A nanobody against a putative antibiotic biosynthesis monooxygenase

The surface this nanobody covers has two parts: a helical stretch mixing charged and hydrophobic side chains, and a neighbouring loop that runs into a strand. It belongs to a putative antibiotic biosynthesis monooxygenase from Parachlamydiaceae.

Target sequence: MLTVIAKITARQDQVLATKEVLENLVASTLKEEGCRSYELYESIEEKNVFIFHEEWESKELLDRHLASKHIADFVERSHELLAKPVEIDLLKKV

Starting nanobody: DVQLVESGGGLVQAGGSLGLSCAASGTTYDDNFMGWYRQAPGKQREMVATSLSDDSTIYADSAKGRFTISRDNAKNTVYLQMNSLKPEDTAVYYCNYLYIDRHGYLMYYWGQGTQVTVSS

Numbering is sequential along each chain, with no antibody scheme. Every residue named here from 59 to 90 is the target's, and all others are the binder's. Initially, the binder's CDR1 and CDR2 loops meet the helical stretch, while CDR3 also pairs its backbone with target Val86 and Ile88. All structures and binding outcomes are computed predictions rather than measurements. Each round starts from the best design so far, and mutations carry forward only where stated.

The first round changes aspartate 54 to serine and isoleucine 58 to valine in CDR2. Asp54 has no steady contact, and Ile58 rests on target Arg64. Predicted binding is stronger, and both mutations are kept. Val58 still meets Arg64, while Ser54 and Ser56 gain hydrogen bonds to Glu60. A hydroxyl probably suits this acidic neighbour better than a carboxylate, although neither mutation is tested alone.

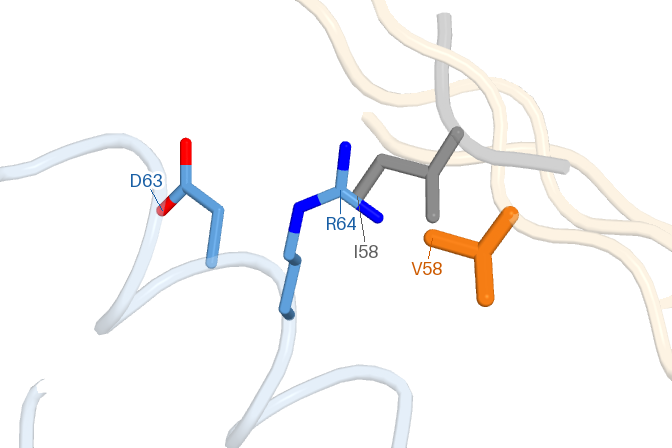
Isoleucine 58 to valine, with the old side chain gray, the new one orange, and target Asp63 and Arg64 blue. In every panel, a dashed line is a polar contact in that particular model; the text follows the consensus of the predictions, so the two can differ.

Round two changes phenylalanine 33 to histidine in CDR1 and leucine 106 to valine in CDR3. Phe33 touches target Asp63 and Ala67; Leu106 touches Ile88 and pairs backbones with Val86. Predicted binding is about the same. His33 hydrogen-bonds to Asp63 and Val106 preserves both contacts, but losing the Ala67 contact and Ser54's bond may offset the gain.

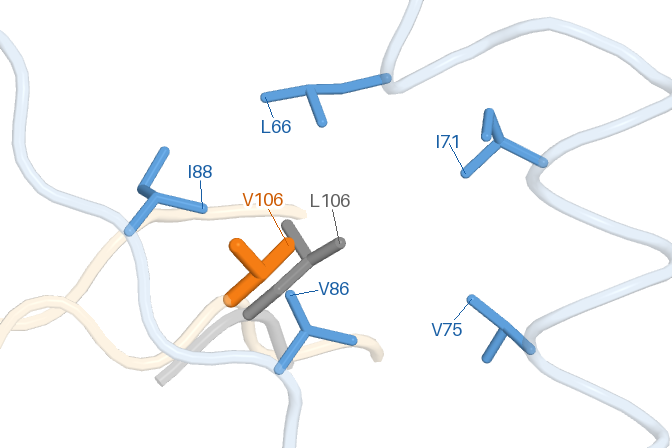
Leucine 106 to valine, beside target Val86 and Ile88.

Next comes glycine 104 to serine, where the CDR3 backbone hydrogen-bonds to that of target Ile88. Predicted binding hardly changes. The pairing survives, and serine adds a hydrogen bond to Asp89, perhaps worth little more than the bonds to water it replaces.

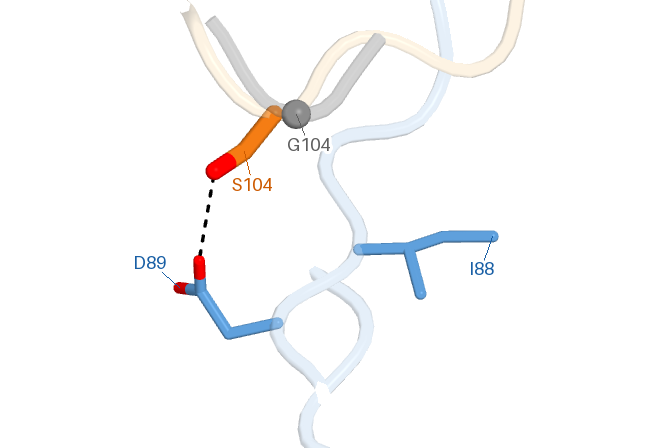
Glycine 104 to serine, beside target Ile88 and Asp89.

Round four changes tyrosine 105 to valine and methionine 107 to valine. Both CDR3 residues lie against target Pro85, and Tyr105 also reaches Glu87. The variant is predicted to bind much more weakly. Val105 touches only Pro85 and Val107 has no steady partner, suggesting that the valines are too short.

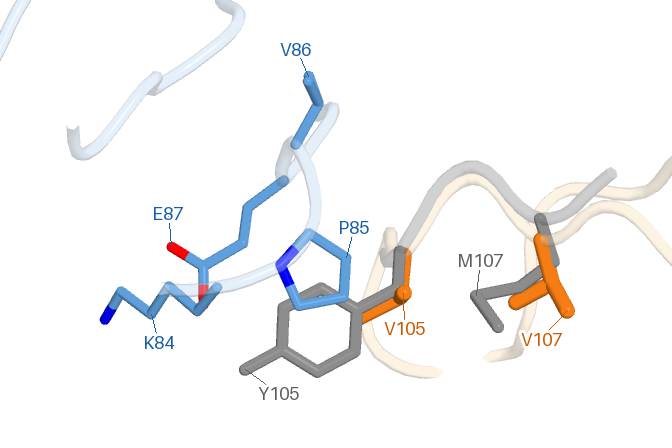
Tyrosine 105 and methionine 107 to valines, near target Pro85 and Glu87.

Round five combines leucine 52 to phenylalanine in CDR2 with leucine 98 to lysine in CDR3. Leu52 contacts target Asp63 and Arg64, and Leu98 contacts Leu66. Predicted binding is far weaker. Phe52 trades Arg64 for Ala67, which Phe33 loses; Lys98 only grazes Leu66; and Ser54's bond disappears. Crowding, or a charge beside a hydrophobic residue, could be responsible.

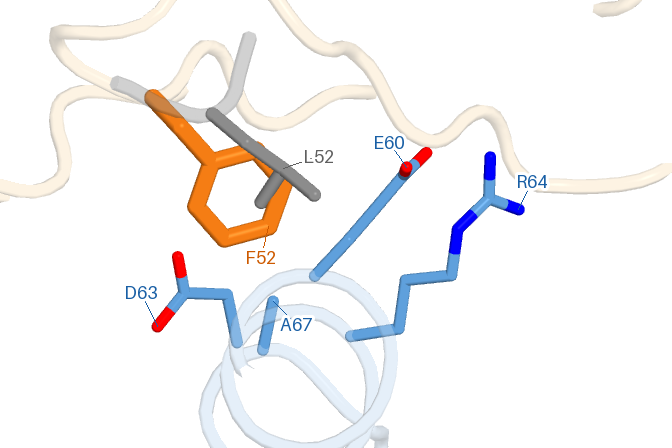
Leucine 52 to phenylalanine, near target Asp63, Arg64 and Ala67.

Round six changes tyrosine 105 to tryptophan, over target Pro85 and Glu87. The design is predicted to bind more weakly. Tryptophan touches the same partners, so the contacts do not explain the loss.

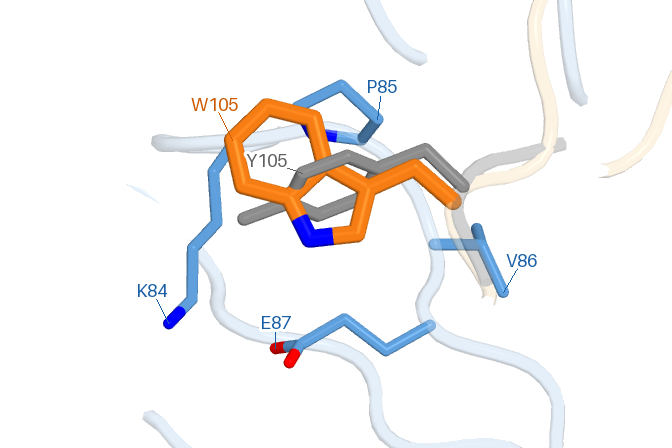
Tyrosine 105 to tryptophan, beside target Pro85 and Glu87.

The seventh round changes serine 53 to proline, at a CDR2 position that only brushes target Asp63. The variant is predicted to bind more tightly and becomes the best design so far. Proline settles against Asp63, and its ring may also hold the loop in a suitable shape.

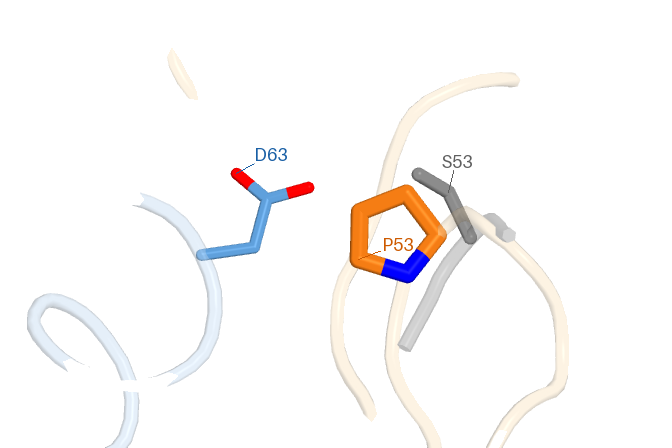
Serine 53 to proline, beside target Asp63.

Round eight changes glycine 104 to proline and leucine 106 to threonine. Their backbones pair with target Ile88 and Val86 respectively, and Leu106 leans on Ile88. Predicted binding is much weaker. Pro104 touches Glu87 but loses the backbone bond, Thr106 keeps its bond but leaves Ile88, and Met107 leaves Pro85. Proline's lack of an amide hydrogen and threonine's polarity may both contribute.

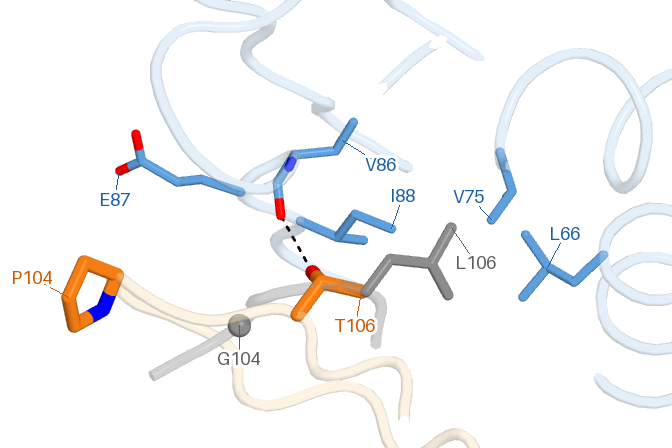
Glycine 104 to proline and leucine 106 to threonine, along target Val86, Glu87 and Ile88.

Round nine changes aspartate 31 to asparagine, phenylalanine 33 to aspartate and tyrosine 108 to phenylalanine. In CDR1, Asp31 forms a salt bridge with target Lys59, and Phe33 covers Asp63, Leu66 and Ala67. In CDR3, Tyr108 touches Ala72 and Val75 and hydrogen-bonds to Leu66's backbone. The design is predicted to bind far more weakly. The salt bridge and hydrogen bond vanish, and Asp33 sits near Asp63, probably replacing useful packing with repulsion. The individual costs cannot be separated.

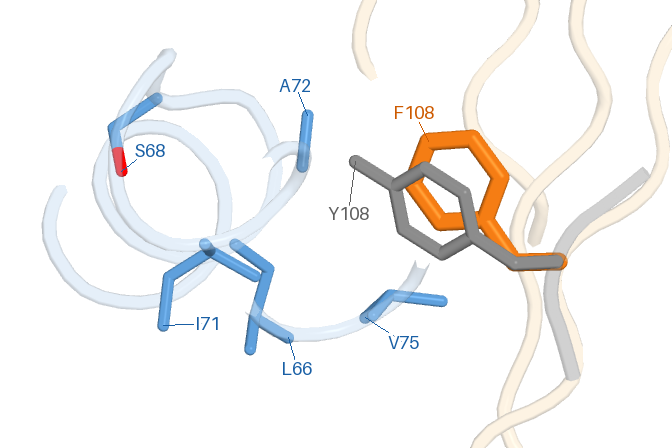
Tyrosine 108 to phenylalanine, near target Leu66, Ala72 and Val75.

Round ten changes threonine 50 to leucine and serine 54 to asparagine in CDR2, plus methionine 107 to leucine. The original residues meet target Ala67, Glu60 and Pro85 respectively. Predicted binding is far weaker. Both leucines retain their partners, whereas Asn54 loses the hydrogen bond. That loss may matter, though the leucines could also fit poorly.

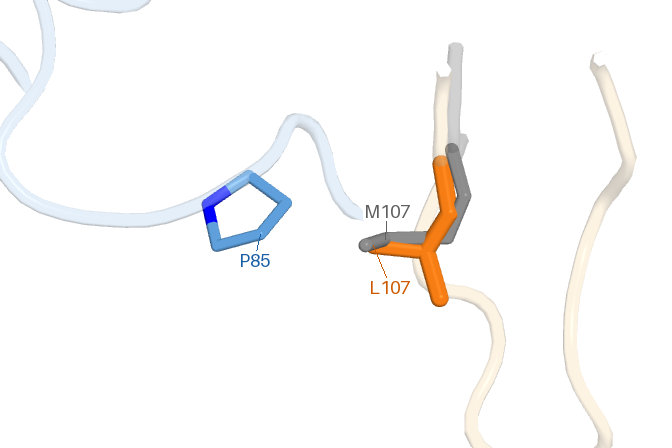
Methionine 107 to leucine, beside target Pro85.

Next is tyrosine 108 to lysine, replacing the residue that meets target Leu66, Ala72 and Val75. Predicted binding holds roughly level. Lysine touches Val75 and hydrogen-bonds to its backbone, while binder Thr57 gains a backbone hydrogen bond to Arg64 and Leu98 leaves Leu66. Gains and losses appear to balance.

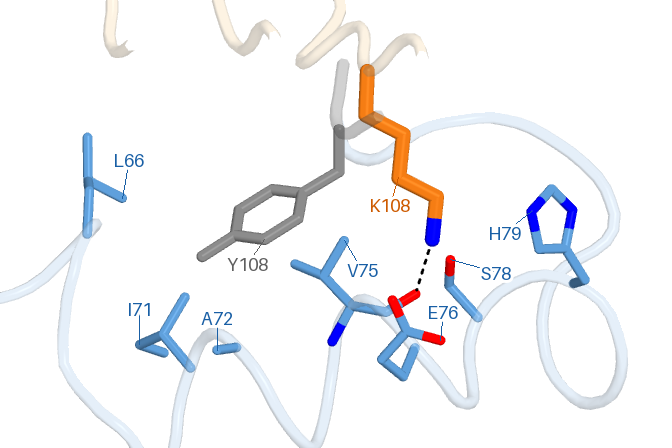
Tyrosine 108 to lysine, near target Leu66, Ala72 and Val75.

Round twelve changes proline 53 to aspartate, where the ring rests on target Asp63. Predicted binding becomes much weaker. Two negative charges now lie close together, and Ser54 loses its bond to Glu60, suggesting both repulsion and a disturbed loop.

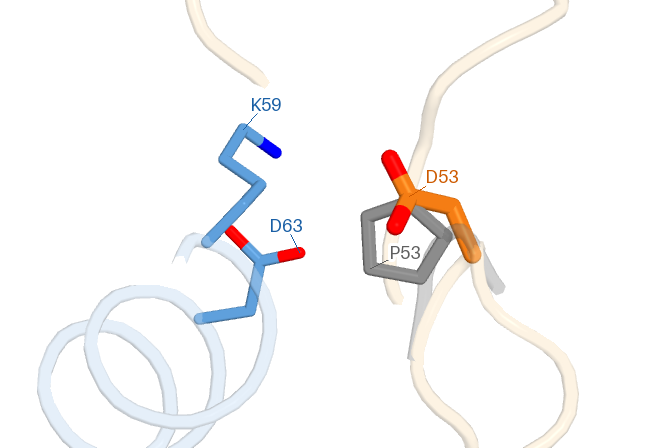
Proline 53 to aspartate, near target Lys59 and Asp63.

Round thirteen changes glycine 104 to tyrosine and tyrosine 108 to glycine. Gly104 pairs with target Ile88, and Tyr108 meets Leu66, Ala72 and Val75. The variant is predicted to bind more weakly. Tyr104 preserves the pairing, but Gly108 merely skims Val75 and His79, making the missing side chain the likelier cause.

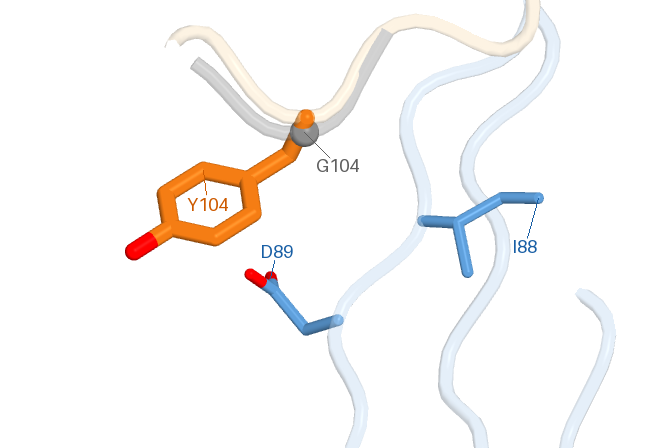
Glycine 104 to tyrosine, beside target Ile88 and Asp89.

Round fourteen changes proline 53 to tyrosine, serine 56 to glutamine and tyrosine 105 to lysine. Pro53 touches target Asp63, Ser56 hydrogen-bonds to Glu60, and Tyr105 spans Pro85 and Glu87. Predicted binding is far weaker. Gln56 touches Glu60 and bonds to Arg64, but Tyr53 has no steady contact, Lys105 misses Glu87, and Ser54's bond is gone. Both loops may be paying a cost.

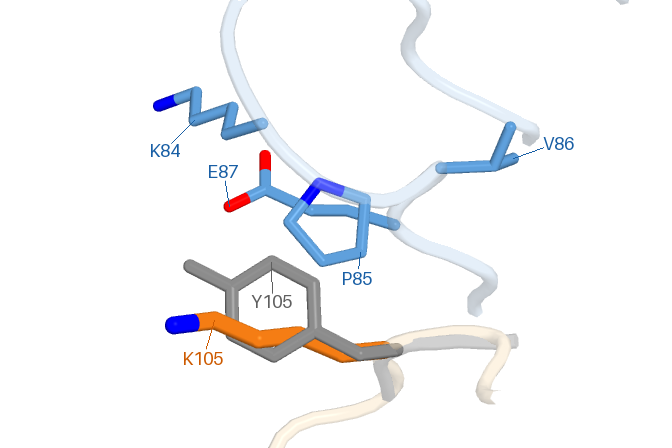
Tyrosine 105 to lysine, near target Pro85 and Glu87.

Round fifteen changes threonine 50 to leucine, serine 56 to glutamate and, in CDR3, isoleucine 100 to tyrosine. Their respective target partners are Ala67, Glu60 and Ile88. The design is predicted to bind much more weakly. Glu56 gains a salt bridge with Arg64 and Tyr100 extends to Leu90, but both Glu60 bonds and Val58's contact with Arg64 disappear. The new contacts apparently cannot compensate.

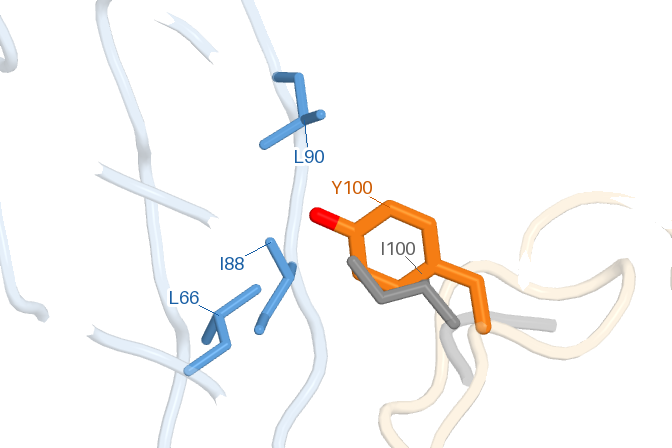
Isoleucine 100 to tyrosine, near target Leu66, Ile88 and Leu90.

Round sixteen changes glycine 104 to phenylalanine, opposite target Ile88, and tyrosine 108 to leucine, against Leu66, Ala72 and Val75. Predicted binding is essentially unchanged. Phe104 keeps the backbone bond and touches Asp89, while Leu108 retains only Val75, which may be enough at this position.

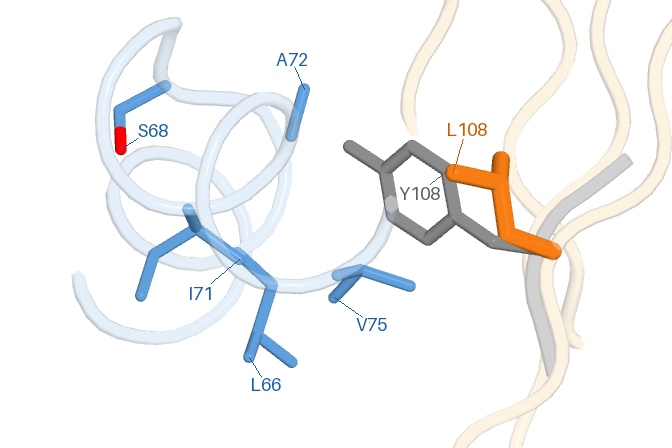
Tyrosine 108 to leucine, near target Leu66, Ala72 and Val75.

Round seventeen changes proline 53 to lysine, again at the contact with target Asp63. Predicted binding is much weaker. Despite its complementary charge, lysine finds no steady partner, and Ser54, Val58 and Tyr108 lose Glu60, Arg64 and Ala72 respectively. Since either charge fares badly here, proline's shape is probably what matters.

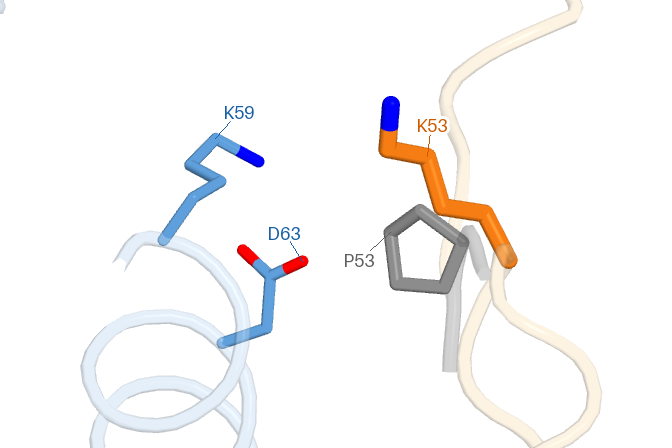
Proline 53 to lysine, near target Lys59 and Asp63.

Round eighteen changes threonine 50 to serine and serine 56 to phenylalanine. Thr50 rests on target Ala67, and Ser56 hydrogen-bonds to Glu60. Predicted binding weakens. Ser50 scarcely reaches Ala67, and although Phe56 lies against Glu60, both hydrogen bonds to that residue are lost. Either change could account for the decline.

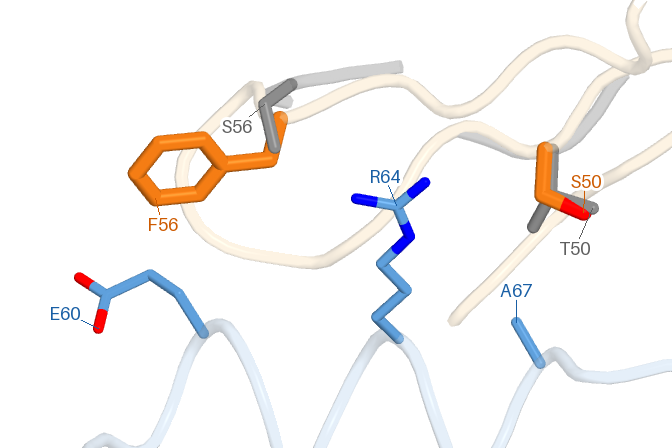
Threonine 50 to serine and serine 56 to phenylalanine, near target Glu60, Arg64 and Ala67.

Round nineteen changes tyrosine 29 to serine, phenylalanine 33 to leucine and tyrosine 108 to arginine. Tyr29, in CDR1, has no steady contact; Phe33 covers target Asp63, Leu66 and Ala67; and Tyr108 meets Leu66, Ala72 and Val75. The variant is predicted to bind more tightly, and all three mutations are kept. Ser29 also lacks a steady partner, Leu33 covers the same patch, and Arg108 touches only Val75. These contacts do not explain the gain, and no single mutation can be credited.

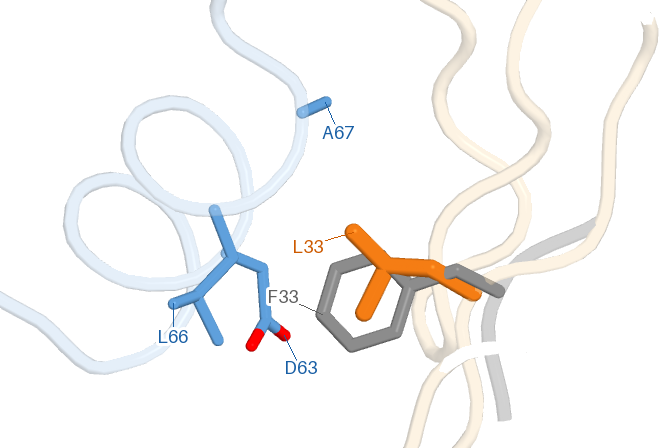
Phenylalanine 33 to leucine, beside target Asp63, Leu66 and Ala67.

This is the best design overall, carrying Ser29, Leu33, Pro53, Ser54, Val58 and Arg108. It is predicted to bind far more tightly than the starting nanobody, with a confidently modelled interface.

Final nanobody: DVQLVESGGGLVQAGGSLGLSCAASGTTSDDNLMGWYRQAPGKQREMVATSLPSDSTVYADSAKGRFTISRDNAKNTVYLQMNSLKPEDTAVYYCNYLYIDRHGYLMRYWGQGTQVTVSS

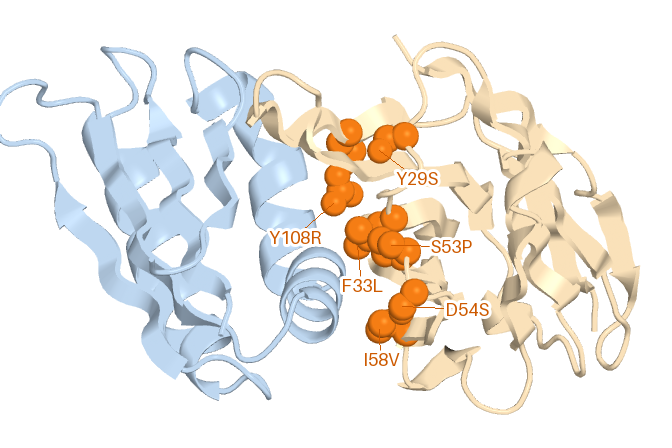
The final complex, with the target pale blue, the binder pale orange and the mutated side chains as orange spheres.

On the target's helical stretch, the predictions favor proline at binder position 53 against Asp63, serines at 54 and 56 for Glu60, and moderately sized hydrophobic side chains at 33, 52, 58 and 98 around Asp63, Arg64, Leu66 and Ala67. Asp31 opposite Lys59 and Thr50 against Ala67 also remain, although much of this evidence comes from combined mutations.

Along the loop and strand, they favor backbone pairing at binder positions 104 and 106, Ile100 and Leu106 against target Ile88, and Tyr105 and Met107 over Pro85. Position 104 accepts several side chains if its pairing survives, as does 108 if it still reaches Val75. The changes to avoid, by these predictions, are replacing Pro53 or Tyr105, adding negative charge beside Asp63, breaking the backbone pairing, and trading the Glu60 hydrogen bonds for bulkier contacts.